# Tuning a nanobody against a YolD-like protein

The starting design is a 122-residue nanobody modelled against a YolD-like protein from Bacillaceae. CDR3 lies along an acidic helix, while CDR1 and CDR2 cover a neighbouring hydrophobic patch and a loop between two strands.

Target: MKLTKPKKVKKPSRPSRDEFELEELANTLTEALEDKAELRLTVWKREDPVRGKVVKMDGNTKLIHIENFTETIKVPFMDILFAQRF

Starting design: QVQLQESGGGLVQAGGSLRLSCTTSGFTFDNGQISWFRQAPGEEREFVGAIHLLSDSTYYADSVKGRFTISRDNAKNTFYLQMNSLKTEDTAVYYCAAGKRLSRDESSADYWGQGTQVTVSS

Predicted complex (target, then binder):
């Protein structure tokens, strides 16, 4: 009697987004930067949301800089799955 | 101050290729896009394509899709428009533009170059 099939470990892939979805995300972050608004970001491969104010969007490194009371967190733009004001 | 300078325009036969350059200086857009537009005499300026700076995603007008490619060289602060399989209807002045908002609408561009003439002969 065969044992159960071994489970294959798949490399997780980041959800794909089309140009309109990326445009909407980028413009949301730009508006938050301009408004000095606090955001809650759902970030790929992070269990907890990233919370804080957008203080920089770096087109050379592709990193979004999120500042809270204790630190600045740098998140790749393409890893941001969802951005909410709160 | 942001300045954009196009170069590489000229005369080329139909079916040929040409690469335009857009050299940027003073560019501090941390978010946004670099876009290419074109305008033939007596026509409205039309969107050609763009590259989004935070993702390197590119997108194009249907009339050029599959023939034109946008790329960037950060070390040279330069963006390229590679134009292949050129047609006589591609004859126009080509402009690069920079904007903080991602949009195909020219009204969203904050800075414009002077333009470079591309002429495609049959």
């Amino acid at each position: 009697m065969k044992l159960t099939k071994p489970k294959k470990v798949k490399k997780p892939s980041r959800p794909s987004r089309d140009e309109f979805e990326l445009e909407e995300l980028a413009n949301t972050l730009t508006e938050a930067l301009e408004d000095k608004a606090e955001l809650r970001l759902t970030v790929w491969k992070r269990e907890d949301p990233v919370r804080g104010k957008v203080v920089k969007m770096d087109g050379n490194t592709k990193l979004i800089h999120i500042e809270n009371f204790t630190e600045t967190i740098k998140v790749p733009f393409m890893d941001i799955l969802f951005a909410q004001r709160f | 101050q942001v300045q954009l300078q196009e170069s590489g325009g000229g005369l080329v036969q139909a079916g040929g290729s040409l690469r335009l350059s857009c050299t940027t200086s003073g560019f501090t857009f941390d978010n946004g896009q670099i876009s290419w537009f074109r305008q033939a005499p007596g026509e409205e300026r039309e969107f050609v394509g763009a590259i989004h700076l935070l993702s390197d995603s590119t997108y194009y007008a249907d009339s050029v899709k599959g023939r034109f490619t946008i790329s960037r060289d950060n070390a040279k602060n330069t963006f390229y428009l590679q134009m292949n399989s050129l047609k006589t209807e591609d004859t126009a002045v080509y402009y690069c533009a920079a904007g903080k908002r991602l949009s195909r609408d020219e009204s969203s561009a904050d800075y414009w170059g002077q333009g470079t003439q591309v002429t495609v002969s049959s």

All structures are computed, as is every verdict on whether binding rises, falls or holds; nothing is measured. Numbering is sequential along each chain rather than by an antibody scheme, and residues belong to the binder unless marked as the target's. Each candidate is built on and compared with the current lead, initially the starting design.

## L53D and L54E

In CDR2, Leu53 makes a backbone hydrogen bond to target Lys62, and Leu54 nestles among target Met57, Lys62, Ile64 and Phe77. How would you characterise the effect of making both acidic?

Very unfavourable: predicted binding suffers greatly. No reliable pose emerges, plausibly because burying a charge in that hydrophobic patch is costly.

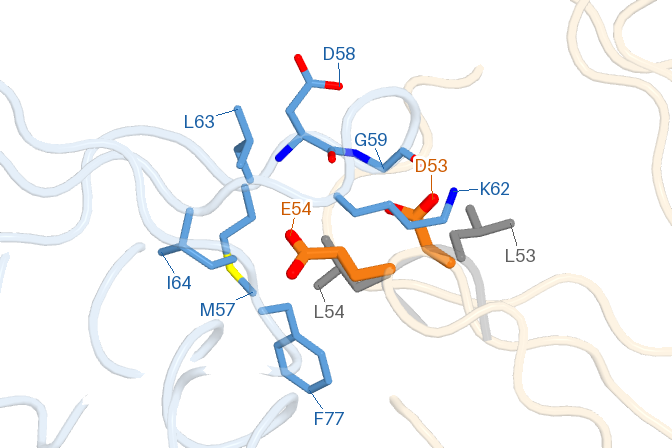
L53D and L54E overlaid on the lead's pose near target Met57, Lys62 and Phe77, with old side chains gray, new ones orange and target residues blue. Here and below, any dashes link polar atoms that lie close in one sampled model; only those that persist from model to model count as bonds in the text.

## D30L and R101K

Asp30 in CDR1 bonds backbone to backbone with target Gly59, while Arg101 in CDR3 forms salt bridges with target Glu31 and Glu34. What's the verdict on these replacements?

Unfavourable, with weaker predicted binding. The pose is uncertain, so contacts cannot show which replacement is responsible.

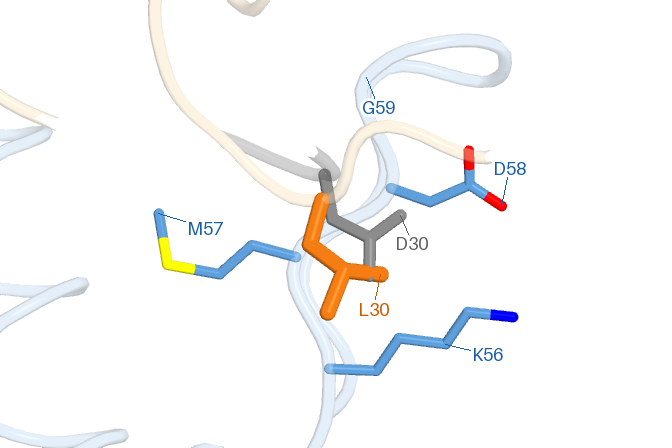
D30L beside target Asp58 and Gly59.

## L102G and S103G

In CDR3, Leu102 rests on target Glu23 and Ala26, and Ser103 grazes that glutamate. In which direction do two glycines push binding?

Nowhere; predicted binding stays about level. Gly102 keeps a backbone hydrogen bond to target Asn27, and Gly103 adds one to target Glu23, perhaps offsetting the lost packing and Arg104's lost salt bridge to target Glu19. The lead stands.

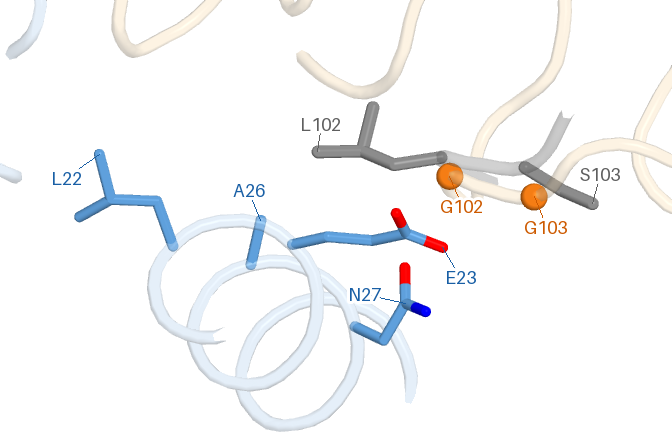
L102G and S103G along target Glu23, Ala26 and Asn27.

## H52F and L53T

His52 in CDR2 leans on target Phe77, and Leu53 has its backbone bond to target Lys62. What effect do these replacements have?

Neutral: predicted binding is essentially unaltered, and neither is kept. Phe52 also reaches target Ala26 and Thr53 preserves the backbone bond, but Leu54 and Ser55 lose some packing, so the changes may cancel.

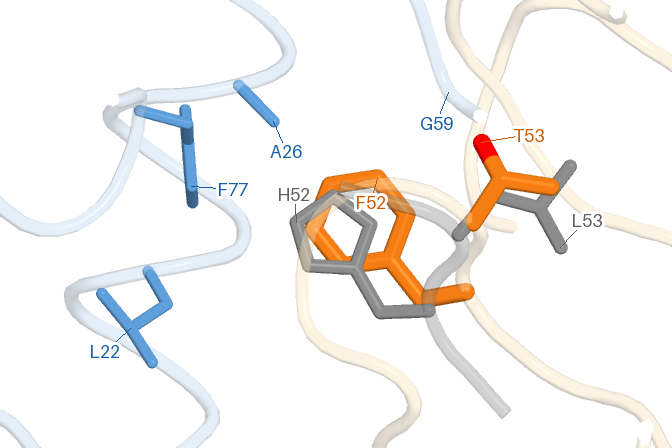
H52F and L53T near target Ala26, Gly59 and Phe77.

## H52W and L54Y

His52 and Leu54 both touch target Phe77, with the leucine spanning the hydrophobic patch. What's the verdict on larger aromatics here?

Neutral. Predicted binding hardly changes, and the lead stays. Trp52 adds target Ala26, while Tyr54 trades target Lys62 and Ile64 for target Asp58 and Gly59. New framework hydrogen bonds to the target's loop may balance those lost by Asn31 and Leu53.

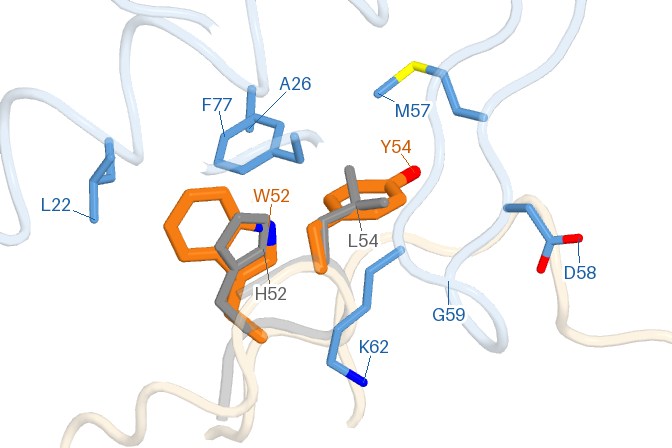
H52W and L54Y near target Ala26, Met57 and Phe77.

## D56N and R101N

Asp56 in CDR2 pairs with target Lys62, as Arg101 does with target Glu31 and Glu34. Which way do two asparagines push binding?

Sharply downward, by prediction, with no dependable pose. Removing salt bridges on both sides of the site is the likely cause.

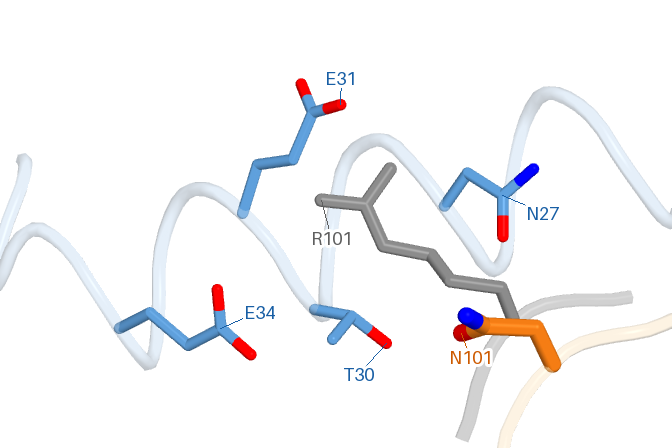
R101N near target Glu31 and Glu34.

## N31F and S57V

Asn31 in CDR1 hydrogen-bonds to target Thr30 and touches target Met57; Ser57 in CDR2 skims target Leu22. How would you characterise these hydrophobic replacements?

Favourable: predicted binding improves, and this candidate becomes the current lead. Phe31 lies against target Thr30, Leu33 and Met57, while Val57 stays peripheral. Broader nonpolar contact may outweigh the lost hydrogen bond, though neither replacement is tested alone.

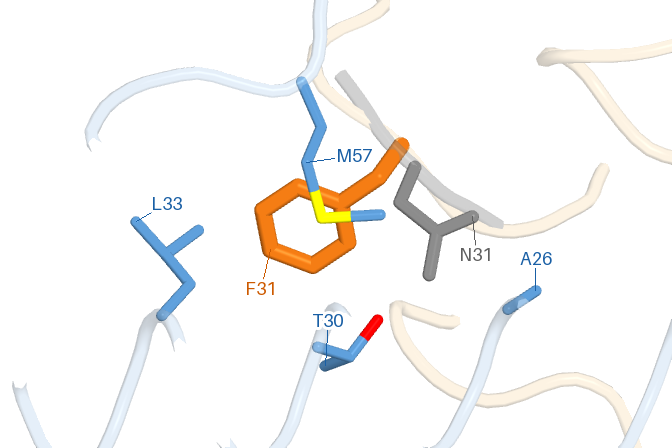
N31F beside target Thr30, Leu33 and Met57.

## F31Q and L54G

Phe31 and Leu54 both cover the hydrophobic surface around target Met57. What's the verdict on glutamine and glycine?

Strongly unfavourable, with much weaker predicted binding. The binder has no convincing placement, probably because too much nonpolar bulk is gone.

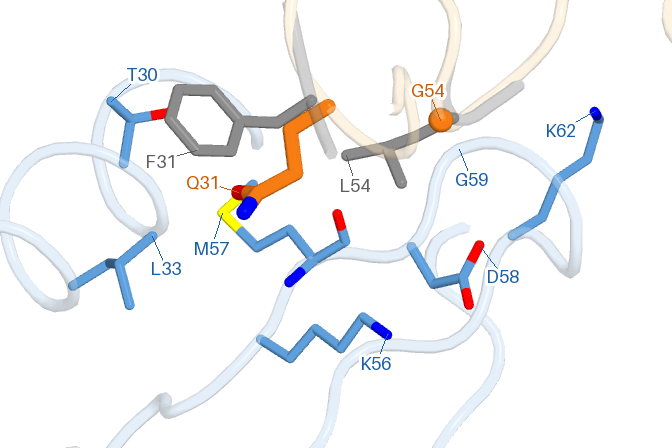
F31Q and L54G overlaid on the lead's pose near target Leu33, Met57 and Lys62.

## D56Q and L102H

Asp56 forms its salt bridge with target Lys62, and Leu102 sits against target Glu23 and Ala26. In which direction do these replacements push binding?

Downward, in the prediction. His102 keeps the leucine's contacts, whereas Gln56 touches the lysine without pairing charges, which makes the missing salt bridge the likelier cause.

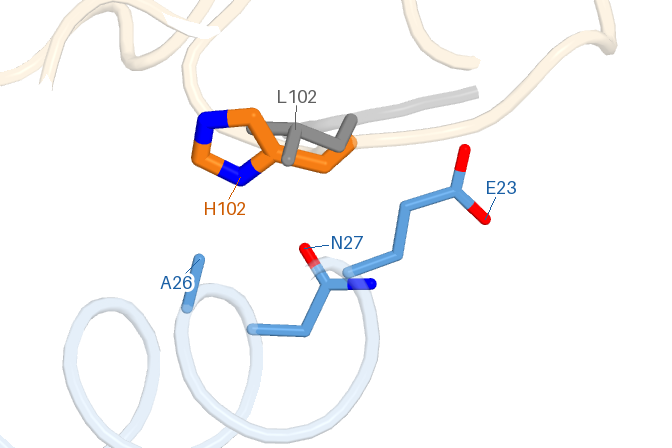
L102H beside target Glu23, Ala26 and Asn27.

## D56G and R101P

Asp56 and Arg101 meet opposite charges at target Lys62, Glu31 and Glu34. What effect do glycine and proline have?

Very unfavourable: predicted binding suffers badly, and the pose is unresolved. Neither residue can form a salt bridge, and proline may also distort CDR3.

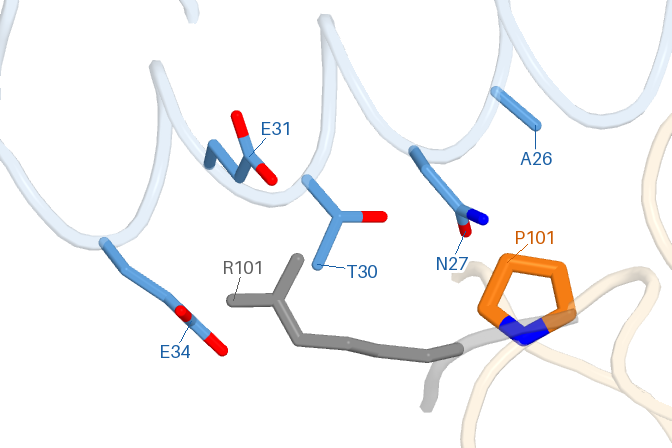
R101P overlaid on the lead's pose near target Glu31 and Glu34.

## L53D and D56Q

In the current lead, Leu53 only brushes target Gly59 and Lys62, while Asp56 pairs with that lysine. What's the verdict on moving the negative charge to position 53?

Unfavourable, with weaker predicted binding. Asp53 takes over the salt bridge, but Leu54 loses target Met57 and Asp30 loses a backbone bond to target Asp58. The relocated pairing may unsettle its neighbours.

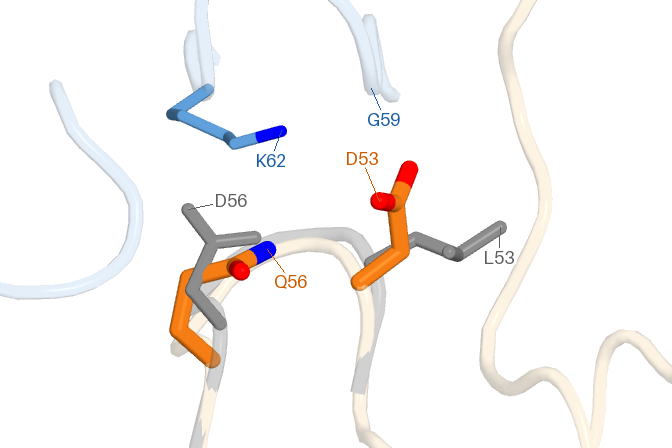
L53D and D56Q near target Gly59 and Lys62.

## S55L and R101Q

Ser55 in CDR2 fits against target Phe77 and Met78, and Arg101 bridges to target Glu31 and Glu34. Which way do these replacements move binding?

Downward, as computed. Gln101 makes only glancing contact with the helix, Leu55 misses target Met78, and His52 leaves target Phe77. Lost charge and crowding could both contribute.

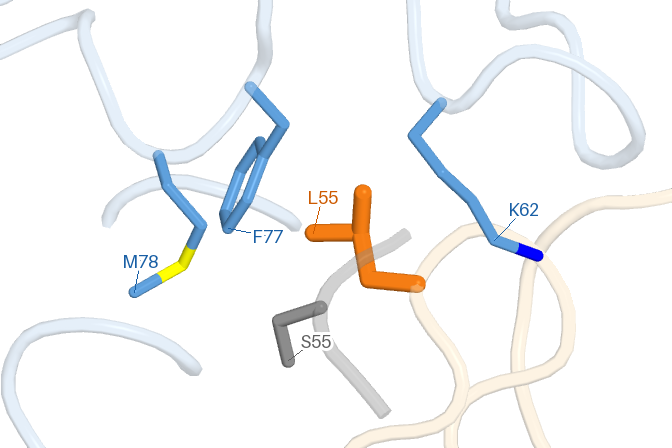
S55L beside target Phe77 and Met78.

## F31S and V57I

Phe31 covers target Thr30, Leu33 and Met57, while Val57 scarcely reaches target Leu22. How would you characterise shrinking one and enlarging the other?

Neutral: predicted binding is about the same, and the lead is retained. Ser31 keeps only target Met57, but Ile57 gains target Met78, which may compensate.

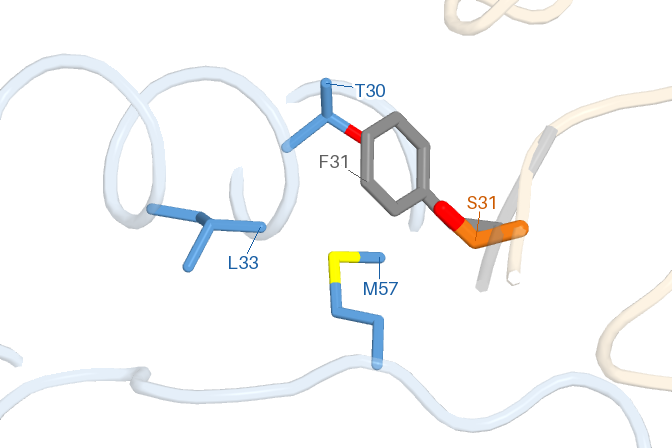
F31S beside target Thr30, Leu33 and Met57.

## D30F and S55T

Asp30 shares a backbone hydrogen bond with target Asp58, and Ser55 adjoins target Phe77 and Met78. What's the verdict on enlarging both?

Strongly unfavourable, with far weaker predicted binding. One or both sites may lack room, but no trustworthy pose is available to show it.

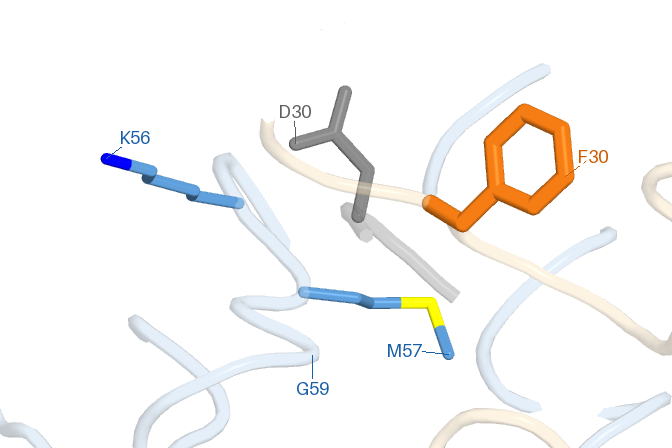
D30F near target Lys56, Met57 and Gly59.

## D30N and H52F

Asp30 meets target Asp58 through the backbone, and His52 rests on target Phe77. In which direction do these replacements push binding?

Steeply upward, by prediction, and both enter the current lead. Asn30 hydrogen-bonds to target Asp58 and the backbone of target Gly59, while Phe52 shifts to target Glu19 and Leu22. The amide plausibly turns repulsion between acids into hydrogen bonding. H52F was neutral alongside L53T, which points toward D30N without proving it.

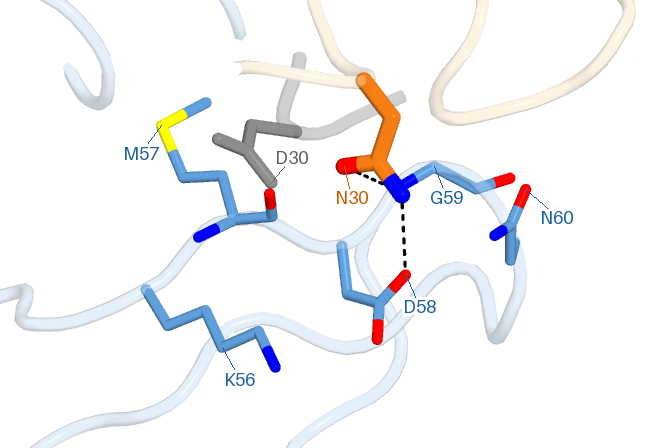
D30N beside target Asp58 and Gly59.

## R101K and L102V

Arg101 pairs with target Glu31 and Glu34, and Leu102 contacts target Glu23 and Ala26. What effect do these conservative replacements have?

Unfavourable: predicted binding suffers. Lys101 forms neither salt bridge, and Val102 loses target Ala26. Since glycine at 102 was tolerated alongside S103G, the loss of arginine's reach and forked head seems more important.

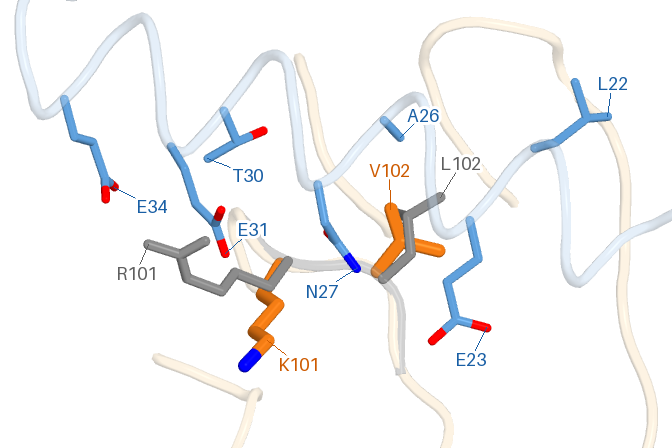
R101K and L102V along target Glu23, Ala26, Glu31 and Glu34.

## F52H and Y59K

Phe52 touches target Glu19 and Leu22, and Tyr59 in CDR2 lies against that same glutamate. What's the verdict on restoring histidine and introducing lysine?

Favourable: predicted binding improves, and both are kept. Lys59 forms salt bridges with target Glu19 and Glu23, His52 returns to target Phe77, and Leu54 gains target Asp58 and Lys62. Better charge matching is a likely reason, though the reversion may contribute.

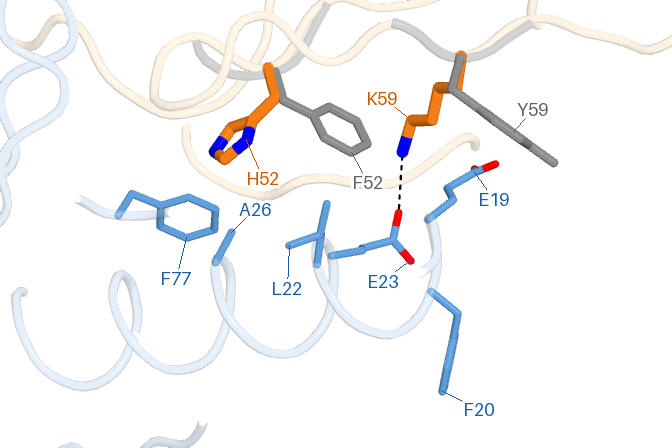
F52H and Y59K near target Glu19, Glu23 and Phe77.

## What this target wants

The best design carries D30N, N31F, S57V and Y59K, and is predicted to bind far better than the start, with a confidently modelled interface.

Final design: QVQLQESGGGLVQAGGSLRLSCTTSGFTFNFGQISWFRQAPGEEREFVGAIHLLSDVTKYADSVKGRFTISRDNAKNTFYLQMNSLKTEDTAVYYCAAGKRLSRDESSADYWGQGTQVTVSS

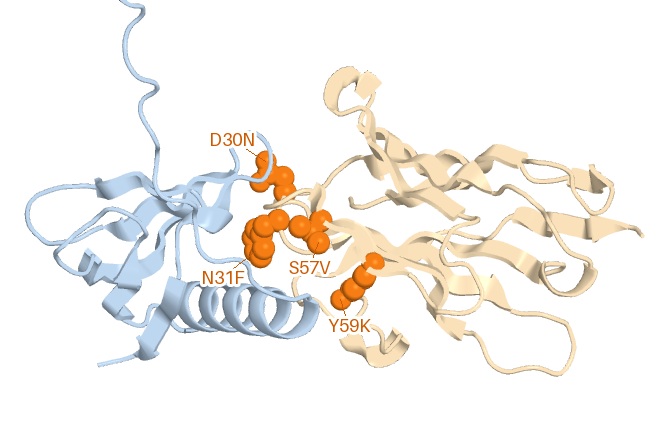
The final complex, with the target pale blue, the binder pale orange and side chains that differ from the start as orange spheres.

Because replacements come in pairs, preferences at single positions are inferences. Along the target's acidic helix, the predictions favour positive charge: Arg101 for target Glu31 and Glu34, and Lys59 for target Glu19 and Glu23. Over the hydrophobic patch they favour Leu54 and Phe31, with small Ser55 alongside, although serine at 31 is tolerated together with Ile57. Around the target's loop, they favour neutral Asn30 beside target Asp58 and acidic Asp56 opposite target Lys62.

Position 52 accepts several aromatic rings, and 102 and 103 tolerate glycine. The predictions argue against bulky hydrophobic residues at 30, charge or glycine at 54, larger side chains at 55, neutralising Asp56, and replacing Arg101, even with lysine.